# Designing a nanobody against a CHCH domain-containing protein

The target is a CHCH domain-containing protein from Mesangiospermae.

Target sequence: MGNTVDAAGNPIPTSAVLMAASKHIATRCRDENVAFLKCKKDDPNPEKCLDKGHQVTRCVLSLLKDLHQRCTKEMDAYAGCMYYHTNEFELCRKEQKEFEKACPL

Starting nanobody, numbered sequentially along the chain: EVQLVESGGGLVQAGGSLRLSCAASGRTFGISENGWFRQAPGKERTFVARISVFWGFIYYADSVKGRFTISRDNAKNTVYLQMNSLKPEDTAIYYCAARDYRSRSEDYDYWGQGTQVTVSS

All structures here are models, and every effect on binding is calculated from them rather than measured.

## Trial 1: Phe54→Tyr

Phe54→Tyr in the binder's CDR2 leaves predicted affinity about the same. Phenylalanine lies against the target's Ala79, Gly80 and Tyr83, whereas tyrosine keeps Ala79 and Gly80 but loses Tyr83. The added hydroxyl finds no hydrogen-bond partner, and Phe54 stays.

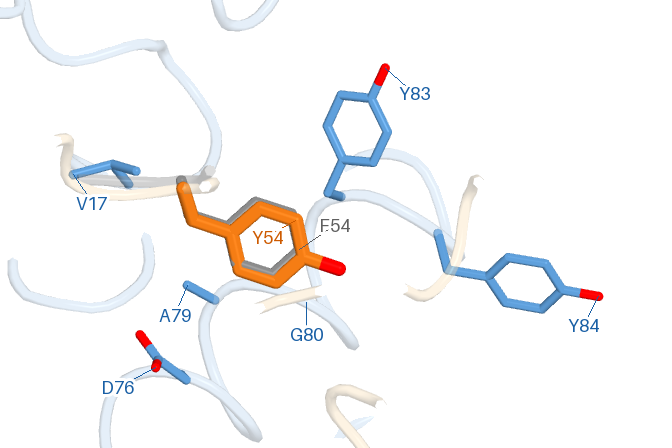
Phe54→Tyr near the target's Ala79, Gly80 and Tyr83, with the old side chain gray, the new one orange and target residues blue. In every panel, a dashed line is a polar contact in that particular model; some don't hold up in repeat predictions, and the text doesn't count them.

## Trial 2: Phe29→Met

With Phe29→Met in CDR1, predicted affinity holds steady. Both side chains touch the target's Tyr84, although the backbone hydrogen bond to it disappears with methionine. A flexible hydrophobic chain seems an adequate substitute for the ring, but the mutation is not kept.

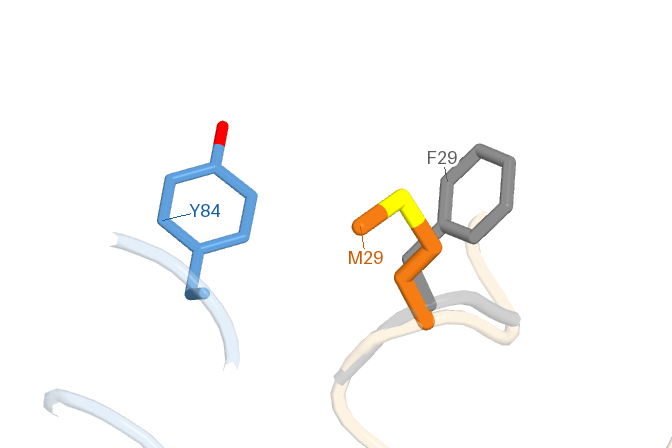
Phe29→Met beside the target's Tyr84.

## Trial 3: Glu33→Tyr

Glu33→Tyr in CDR1 brings a predicted loss. Glutamate sits close to the target's Asp76, so removing its negative charge might be expected to relieve repulsion. Yet the tyrosine variant cannot be placed reliably on the target, perhaps because the ring is too bulky. Glu33 remains.

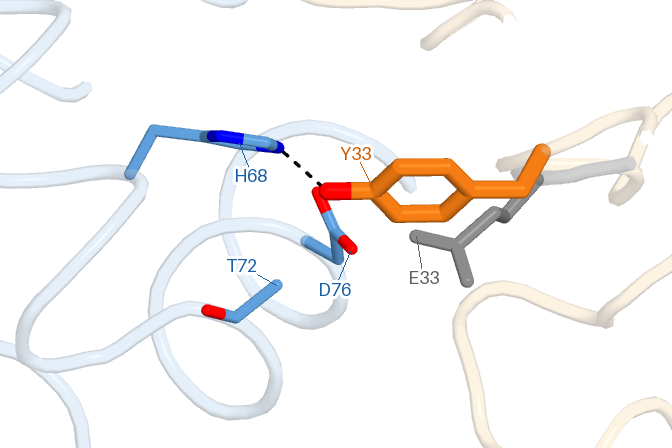
Glu33→Tyr near the target's His68, Thr72 and Asp76.

## Trial 4: Tyr59→Trp

Tyr59→Trp in CDR2 makes little difference to predicted affinity. Tryptophan preserves contact with the target's His68 but gives up tyrosine's hydrogen bond to it. Elsewhere, the binder's Phe54 gains backbone hydrogen bonds to target Thr14, while binder Ser32 loses contact with Asp76. These shifts may cancel, and Tyr59 stays.

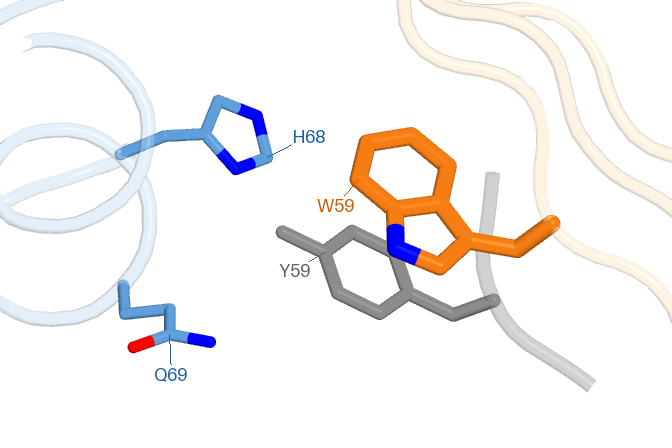
Tyr59→Trp beside the target's His68 and Gln69.

## Trial 5: Glu33→Asp, Trp55→Phe, Tyr101→Phe and Arg104→Thr

Together, Glu33→Asp, Trp55→Phe, Tyr101→Phe and Arg104→Thr leave predicted affinity essentially unchanged. Asp33 still puts a negative charge near the target's Asp76. Phe55 loses tryptophan's hydrogen bond to Asp76 and its contact with Leu64.

In CDR3, Phe101 covers the same target residues as tyrosine: Ala77, Gly80, Cys81 and Tyr84. Thr104 retains a backbone hydrogen bond to target Lys73 but cannot form arginine's salt bridge with Glu98. Gains and losses could be masking each other, and none of these mutations is adopted.

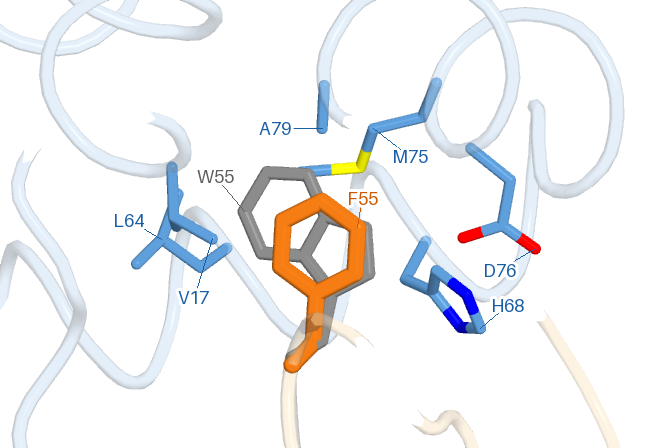
Trp55→Phe among the target's Val17, Leu64, His68, Met75 and Asp76.

## Trial 6: Ile31→Pro

Predicted affinity rises with Ile31→Pro in CDR1. Isoleucine has no stable target contact, whereas Pro31 makes a backbone hydrogen bond to the target's Tyr84. The binder's Phe54 also gains backbone hydrogen bonds to Thr14 and contact with Asp76, although its Phe29 no longer rests on Tyr84.

Proline restricts backbone motion and may hold the loop in a suitable shape. The Thr14 bonds alone are an unlikely explanation, since they appear in trial 4 without a predicted gain. This becomes the best design so far.

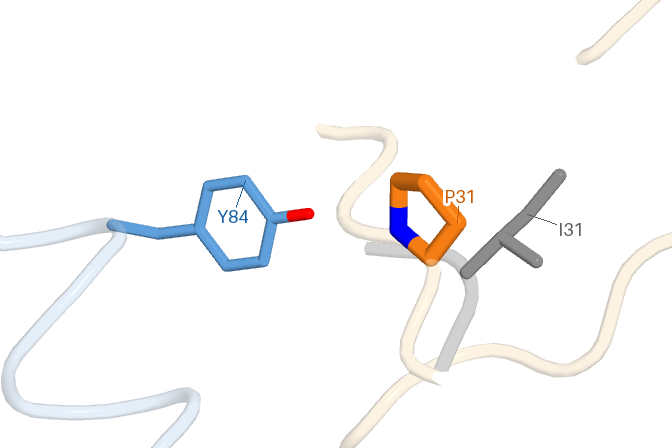
Ile31→Pro beside the target's Tyr84.

## Trial 7: Ser52→Tyr, Phe54→Tyr, Tyr101→Thr and Ser103→Val

Combining Ser52→Tyr, Phe54→Tyr, Tyr101→Thr and Ser103→Val causes a large predicted loss. The model finds no dependable binding arrangement, so new contacts cannot be read. Both serines contribute little beforehand, and Tyr54 alone is tolerated in trial 1. Removing the ring at 101 or crowding position 52 could be responsible, but this trial cannot separate them. The set is discarded.

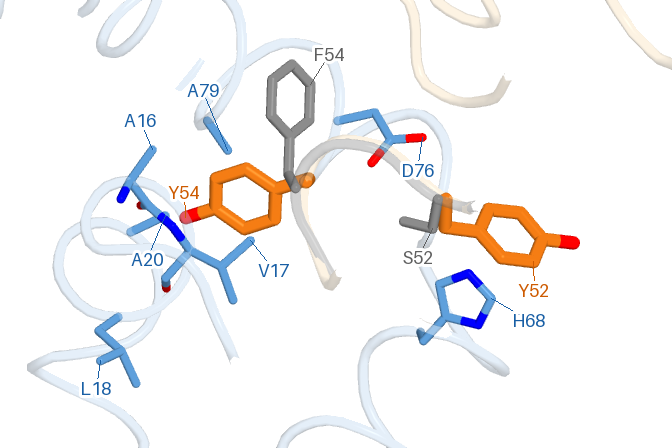
Phe54→Tyr and Ser52→Tyr laid onto the earlier design's pose, near the target's Val17, His68, Asp76 and Ala79.

## Trial 8: Gly56→Tyr

Gly56→Tyr in CDR2 produces no clear change in predicted affinity. Glycine only grazes the target's Thr4, Pro11 and Ile12, while tyrosine rests against Pro13. Aromatic rings pair well with proline, but the binder also loses Phe54's bond to the Thr14 backbone and Trp55's contact with Leu67, which may offset the benefit. Gly56 stays.

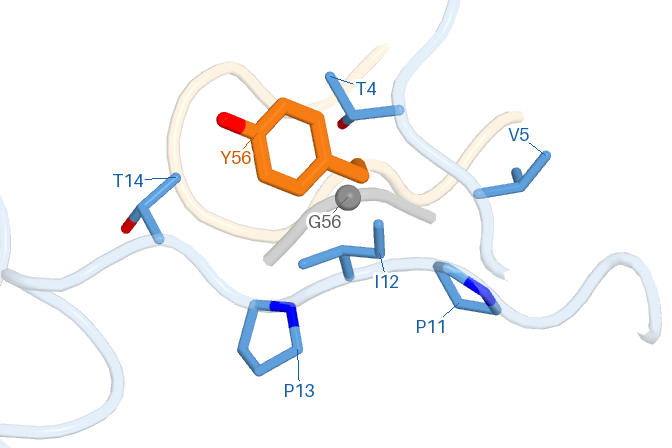
Gly56→Tyr near the target's Pro11, Ile12, Pro13 and Thr14.

## Trial 9: Tyr101→Asp

Predicted affinity falls sharply with Tyr101→Asp. Tyrosine covers the target's Ala77, Gly80, Cys81 and Tyr84, where small helix residues leave room for a flat ring. Aspartate is short and charged, probably a poor match for this largely nonpolar patch, and its placement is uncertain. Tyr101 is retained.

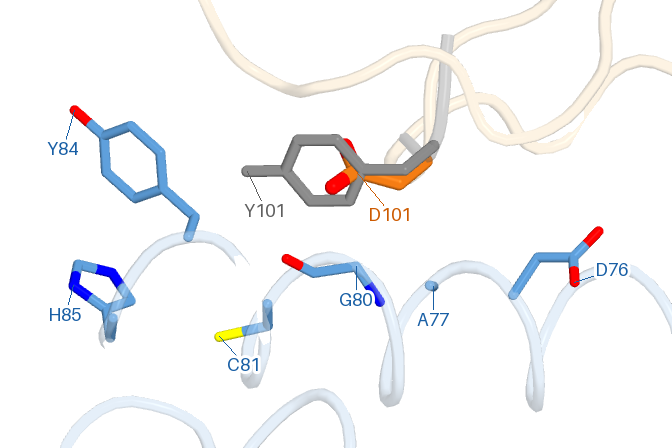
Tyr101→Asp facing the target's Ala77, Gly80, Cys81 and Tyr84.

## Trial 10: Trp55→Phe

On its own, Trp55→Phe yields a predicted gain. Phenylalanine keeps the contacts with the target's Val17, Leu64, His68 and Met75, but loses Leu67 and the hydrogen bond to Asp76. The binder's Phe57 also loses contact with His68.

The contacts do not explain the improvement, though a smaller ring may fit more comfortably. Phe55 joins Pro31 in the best design so far.

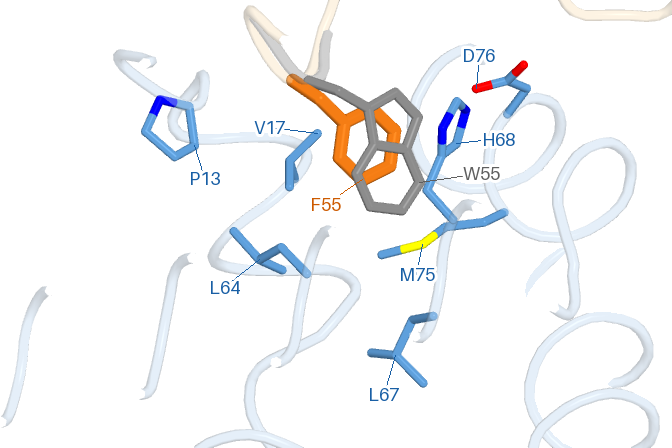
Trp55→Phe among the target's Val17, Leu64, Leu67, His68, Met75 and Asp76.

## Trial 11: Tyr101→Asn

Tyr101→Asn leads to a large predicted loss. Tyrosine's contacts with the target's Ala77, Gly80, Cys81 and Tyr84 give way to an unreliable model of the complex. Asparagine resembles aspartate but is neutral, so charge alone is unlikely to explain trial 9. Tyr101 stays.

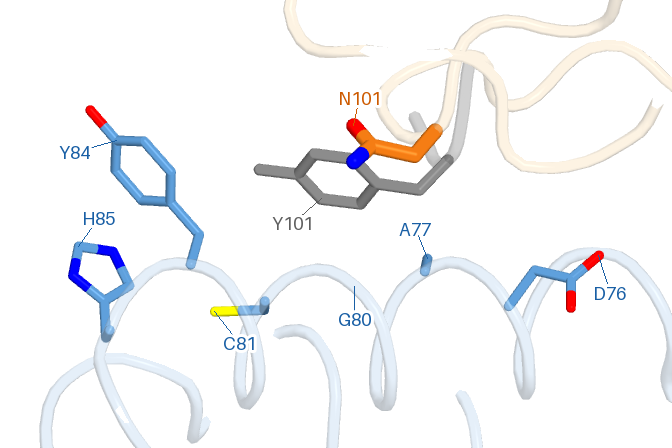
Tyr101→Asn near the target's Ala77, Gly80, Cys81 and Tyr84.

## Trial 12: Phe57→Met

With Phe57→Met in CDR2, predicted affinity falls. Phenylalanine touches the target's Pro11, Leu64 and Lys65. Methionine keeps Lys65 and reaches His68, but loses Pro11 and Leu64. A broad ring probably covers this surface better than a narrow chain, and Phe57 remains.

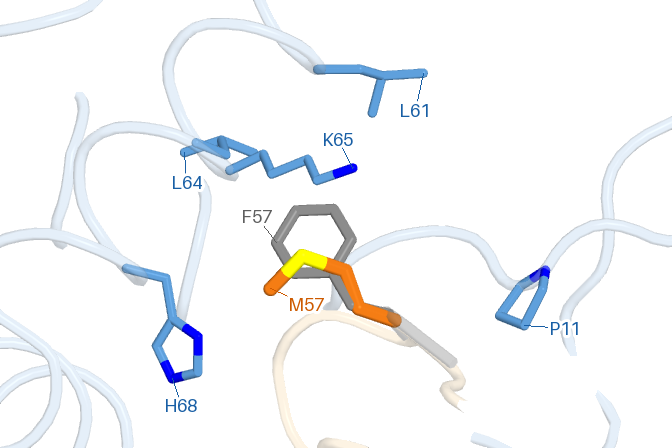
Phe57→Met near the target's Pro11, Leu64, Lys65 and His68.

## Trial 13: Gly30→Asn

Gly30→Asn in CDR1 leaves predicted affinity much as it is. Glycine merely brushes the target's Tyr84, and asparagine makes fuller contact without adding a hydrogen bond. That extra contact appears to be worth little, so Gly30 stays.

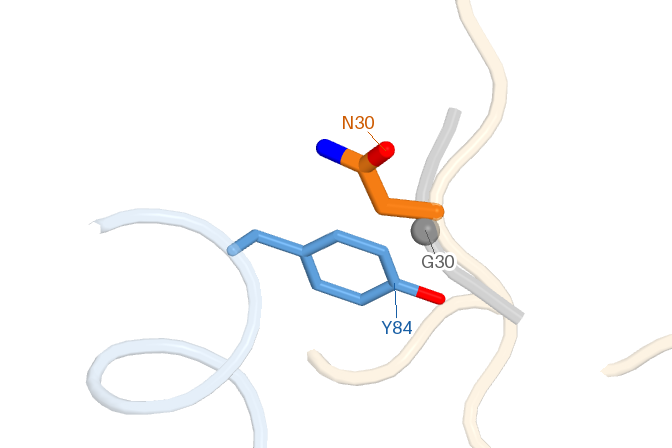
Gly30→Asn beside the target's Tyr84.

## Trial 14: Tyr101→Thr

Tyr101→Thr makes predicted affinity fall steeply. Threonine is probably too short to span the target's Ala77, Gly80, Cys81 and Tyr84 as tyrosine does, and no trustworthy complex emerges. Its hydroxyl is no substitute for the ring. This mutation could by itself account for trial 7, and it is discarded.

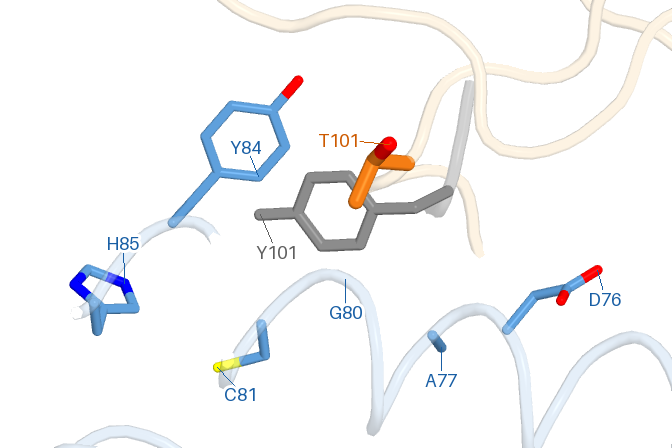
Tyr101→Thr facing the target's Ala77, Gly80, Cys81 and Tyr84.

## Trial 15: Ser52→Lys, Phe55→Tyr, Gly56→Tyr and Phe57→Trp

Together, Ser52→Lys, Phe55→Tyr, Gly56→Tyr and Phe57→Trp in CDR2 bring a large predicted gain. Where serine has no lasting contact, Lys52 forms a salt bridge with the target's Asp76 and both touches and hydrogen-bonds to His68. Tyr55 also hydrogen-bonds to Asp76, keeping Val17, His68 and Met75 but losing Leu64.

Tyr56 lies against the target's Pro11 and Thr14, while Trp57 trades Pro11 for His68 and retains Leu64 and Lys65. Elsewhere, the binder's Phe54 reaches Val17, and its framework residue Asn74 hydrogen-bonds to Tyr83.

Giving Asp76 a positive partner amid aromatic contacts is chemically sensible, but no single mutation can be credited. All four enter the best design so far.

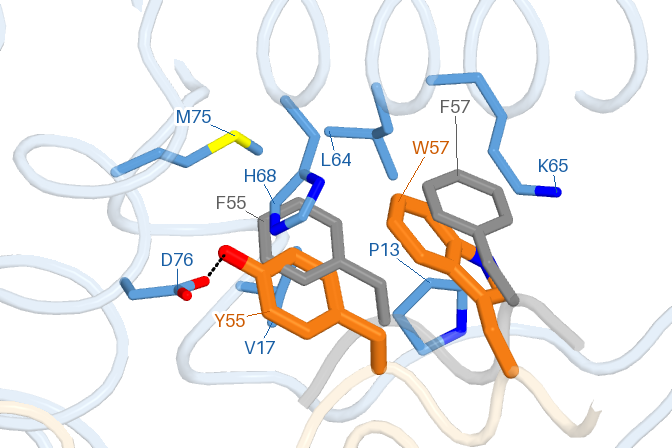
Phe55→Tyr and Phe57→Trp near the target's Val17, Leu64, Lys65, His68 and Asp76.

## Trial 16: Pro31→Ile, Lys52→Ser, Trp57→Phe and Arg104→Thr

Predicted affinity falls sharply when Pro31→Ile, Lys52→Ser, Trp57→Phe and Arg104→Thr are combined. Ile31 keeps the backbone hydrogen bond to the target's Tyr84, and Phe57 keeps tryptophan's contacts while taking over Pro11 from the binder's Tyr56. Ser52, however, loses the links to His68 and Asp76, and Thr104 loses the salt bridge to Glu98.

Thr104 is tolerated within trial 5, which makes the missing lysine a plausible cause, although the proline and tryptophan may matter too. The set is dropped.

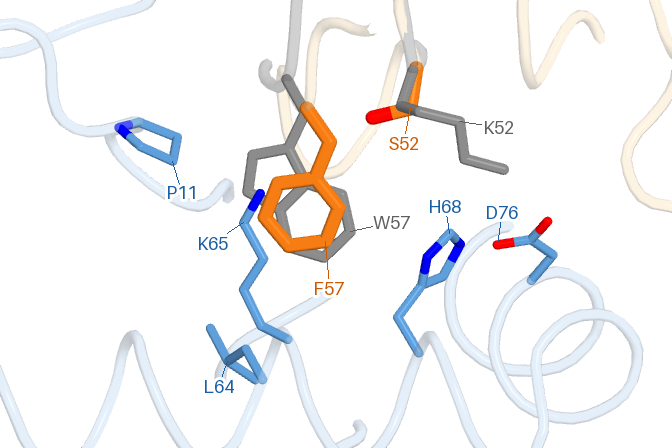
Trp57→Phe and Lys52→Ser near the target's Pro11, Leu64, His68 and Asp76.

## Trial 17: Tyr55→Leu

A large predicted loss follows Tyr55→Leu. Leucine still touches the target's Val17 and His68 but loses Met75 and the hydrogen bond to Asp76, and the binder's Tyr56 loses Pro11. Phenylalanine does well without that hydrogen bond in trial 10, so the missing ring is likely part of the cost. Tyr55 stays.

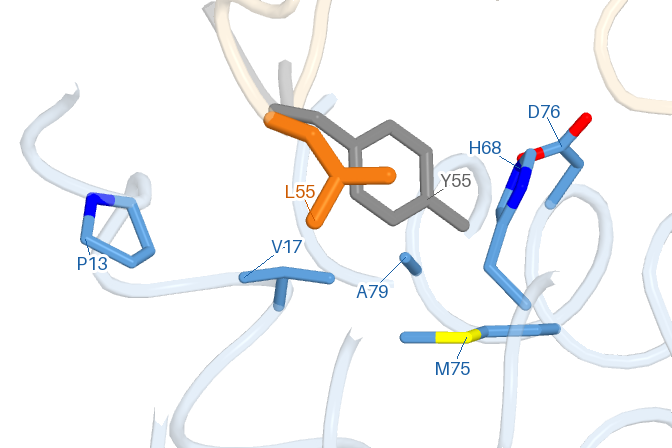
Tyr55→Leu among the target's Val17, His68, Met75 and Asp76.

## Trial 18: Pro31→Val, Phe54→Ile, Tyr55→Arg and Tyr59→Asn

With Pro31→Val, Phe54→Ile, Tyr55→Arg and Tyr59→Asn together, predicted affinity falls a long way. The binder cannot be positioned with confidence. By now Tyr59 only grazes the target's Lys65, whereas Phe54 and Tyr55 cover a broad surface including Val17, Met75, Ala79 and Tyr83. Losing those rings is a plausible but unisolated cause, and the set is not kept.

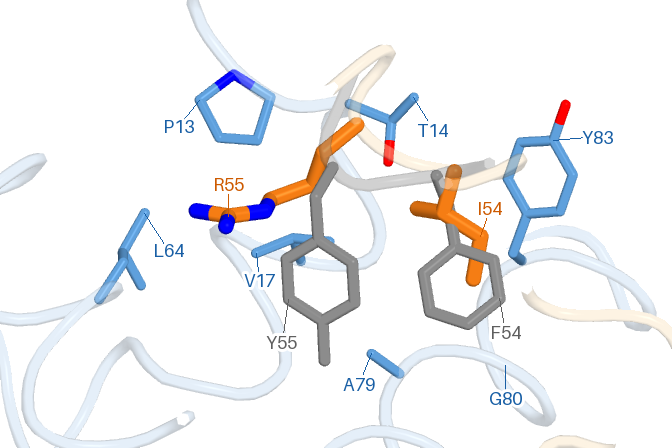
Phe54→Ile and Tyr55→Arg laid onto the earlier design's pose, near the target's Val17, Leu64, Ala79 and Tyr83.

## The final design

The best design overall comes from trial 15. Relative to the start, it carries Ile31→Pro, Ser52→Lys, Trp55→Tyr, Gly56→Tyr and Phe57→Trp. Its predicted affinity is much higher, and its interface is modelled with confidence.

Final sequence: EVQLVESGGGLVQAGGSLRLSCAASGRTFGPSENGWFRQAPGKERTFVARIKVFYYWIYYADSVKGRFTISRDNAKNTVYLQMNSLKPEDTAIYYCAARDYRSRSEDYDYWGQGTQVTVSS

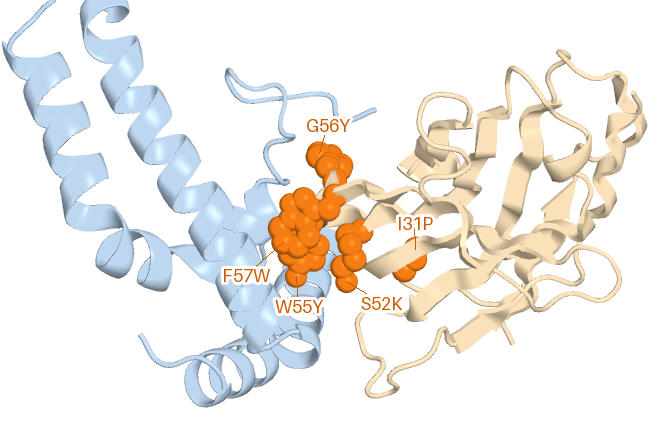
The final complex, with the target pale blue, the binder pale orange and side chains that differ from the start as orange spheres.

## What this target wants from a binder

The predictions favor aromatic rings against the target's helices. Binder position 101 needs a ring over Ala77, Gly80, Cys81 and Tyr84. Position 55 suits phenylalanine or tyrosine against Val17, His68 and Met75, and position 57 suits phenylalanine or tryptophan over Leu64 and Lys65. Phe54 adds both ring contacts and backbone hydrogen bonds to target Thr14.

Around this core, the models favor proline at binder position 31 and, as part of a combined change, Lys52 beside the target's Asp76 and His68. The binder's Arg104 and Glu106 pair with target Glu98 and Lys73, though their individual value is untested. The single mutations tried at binder positions 29, 30, 56 and 59 make little difference.

The predictions argue against small polar residues at binder position 101, leucine at 55, methionine at 57 and tyrosine at 33.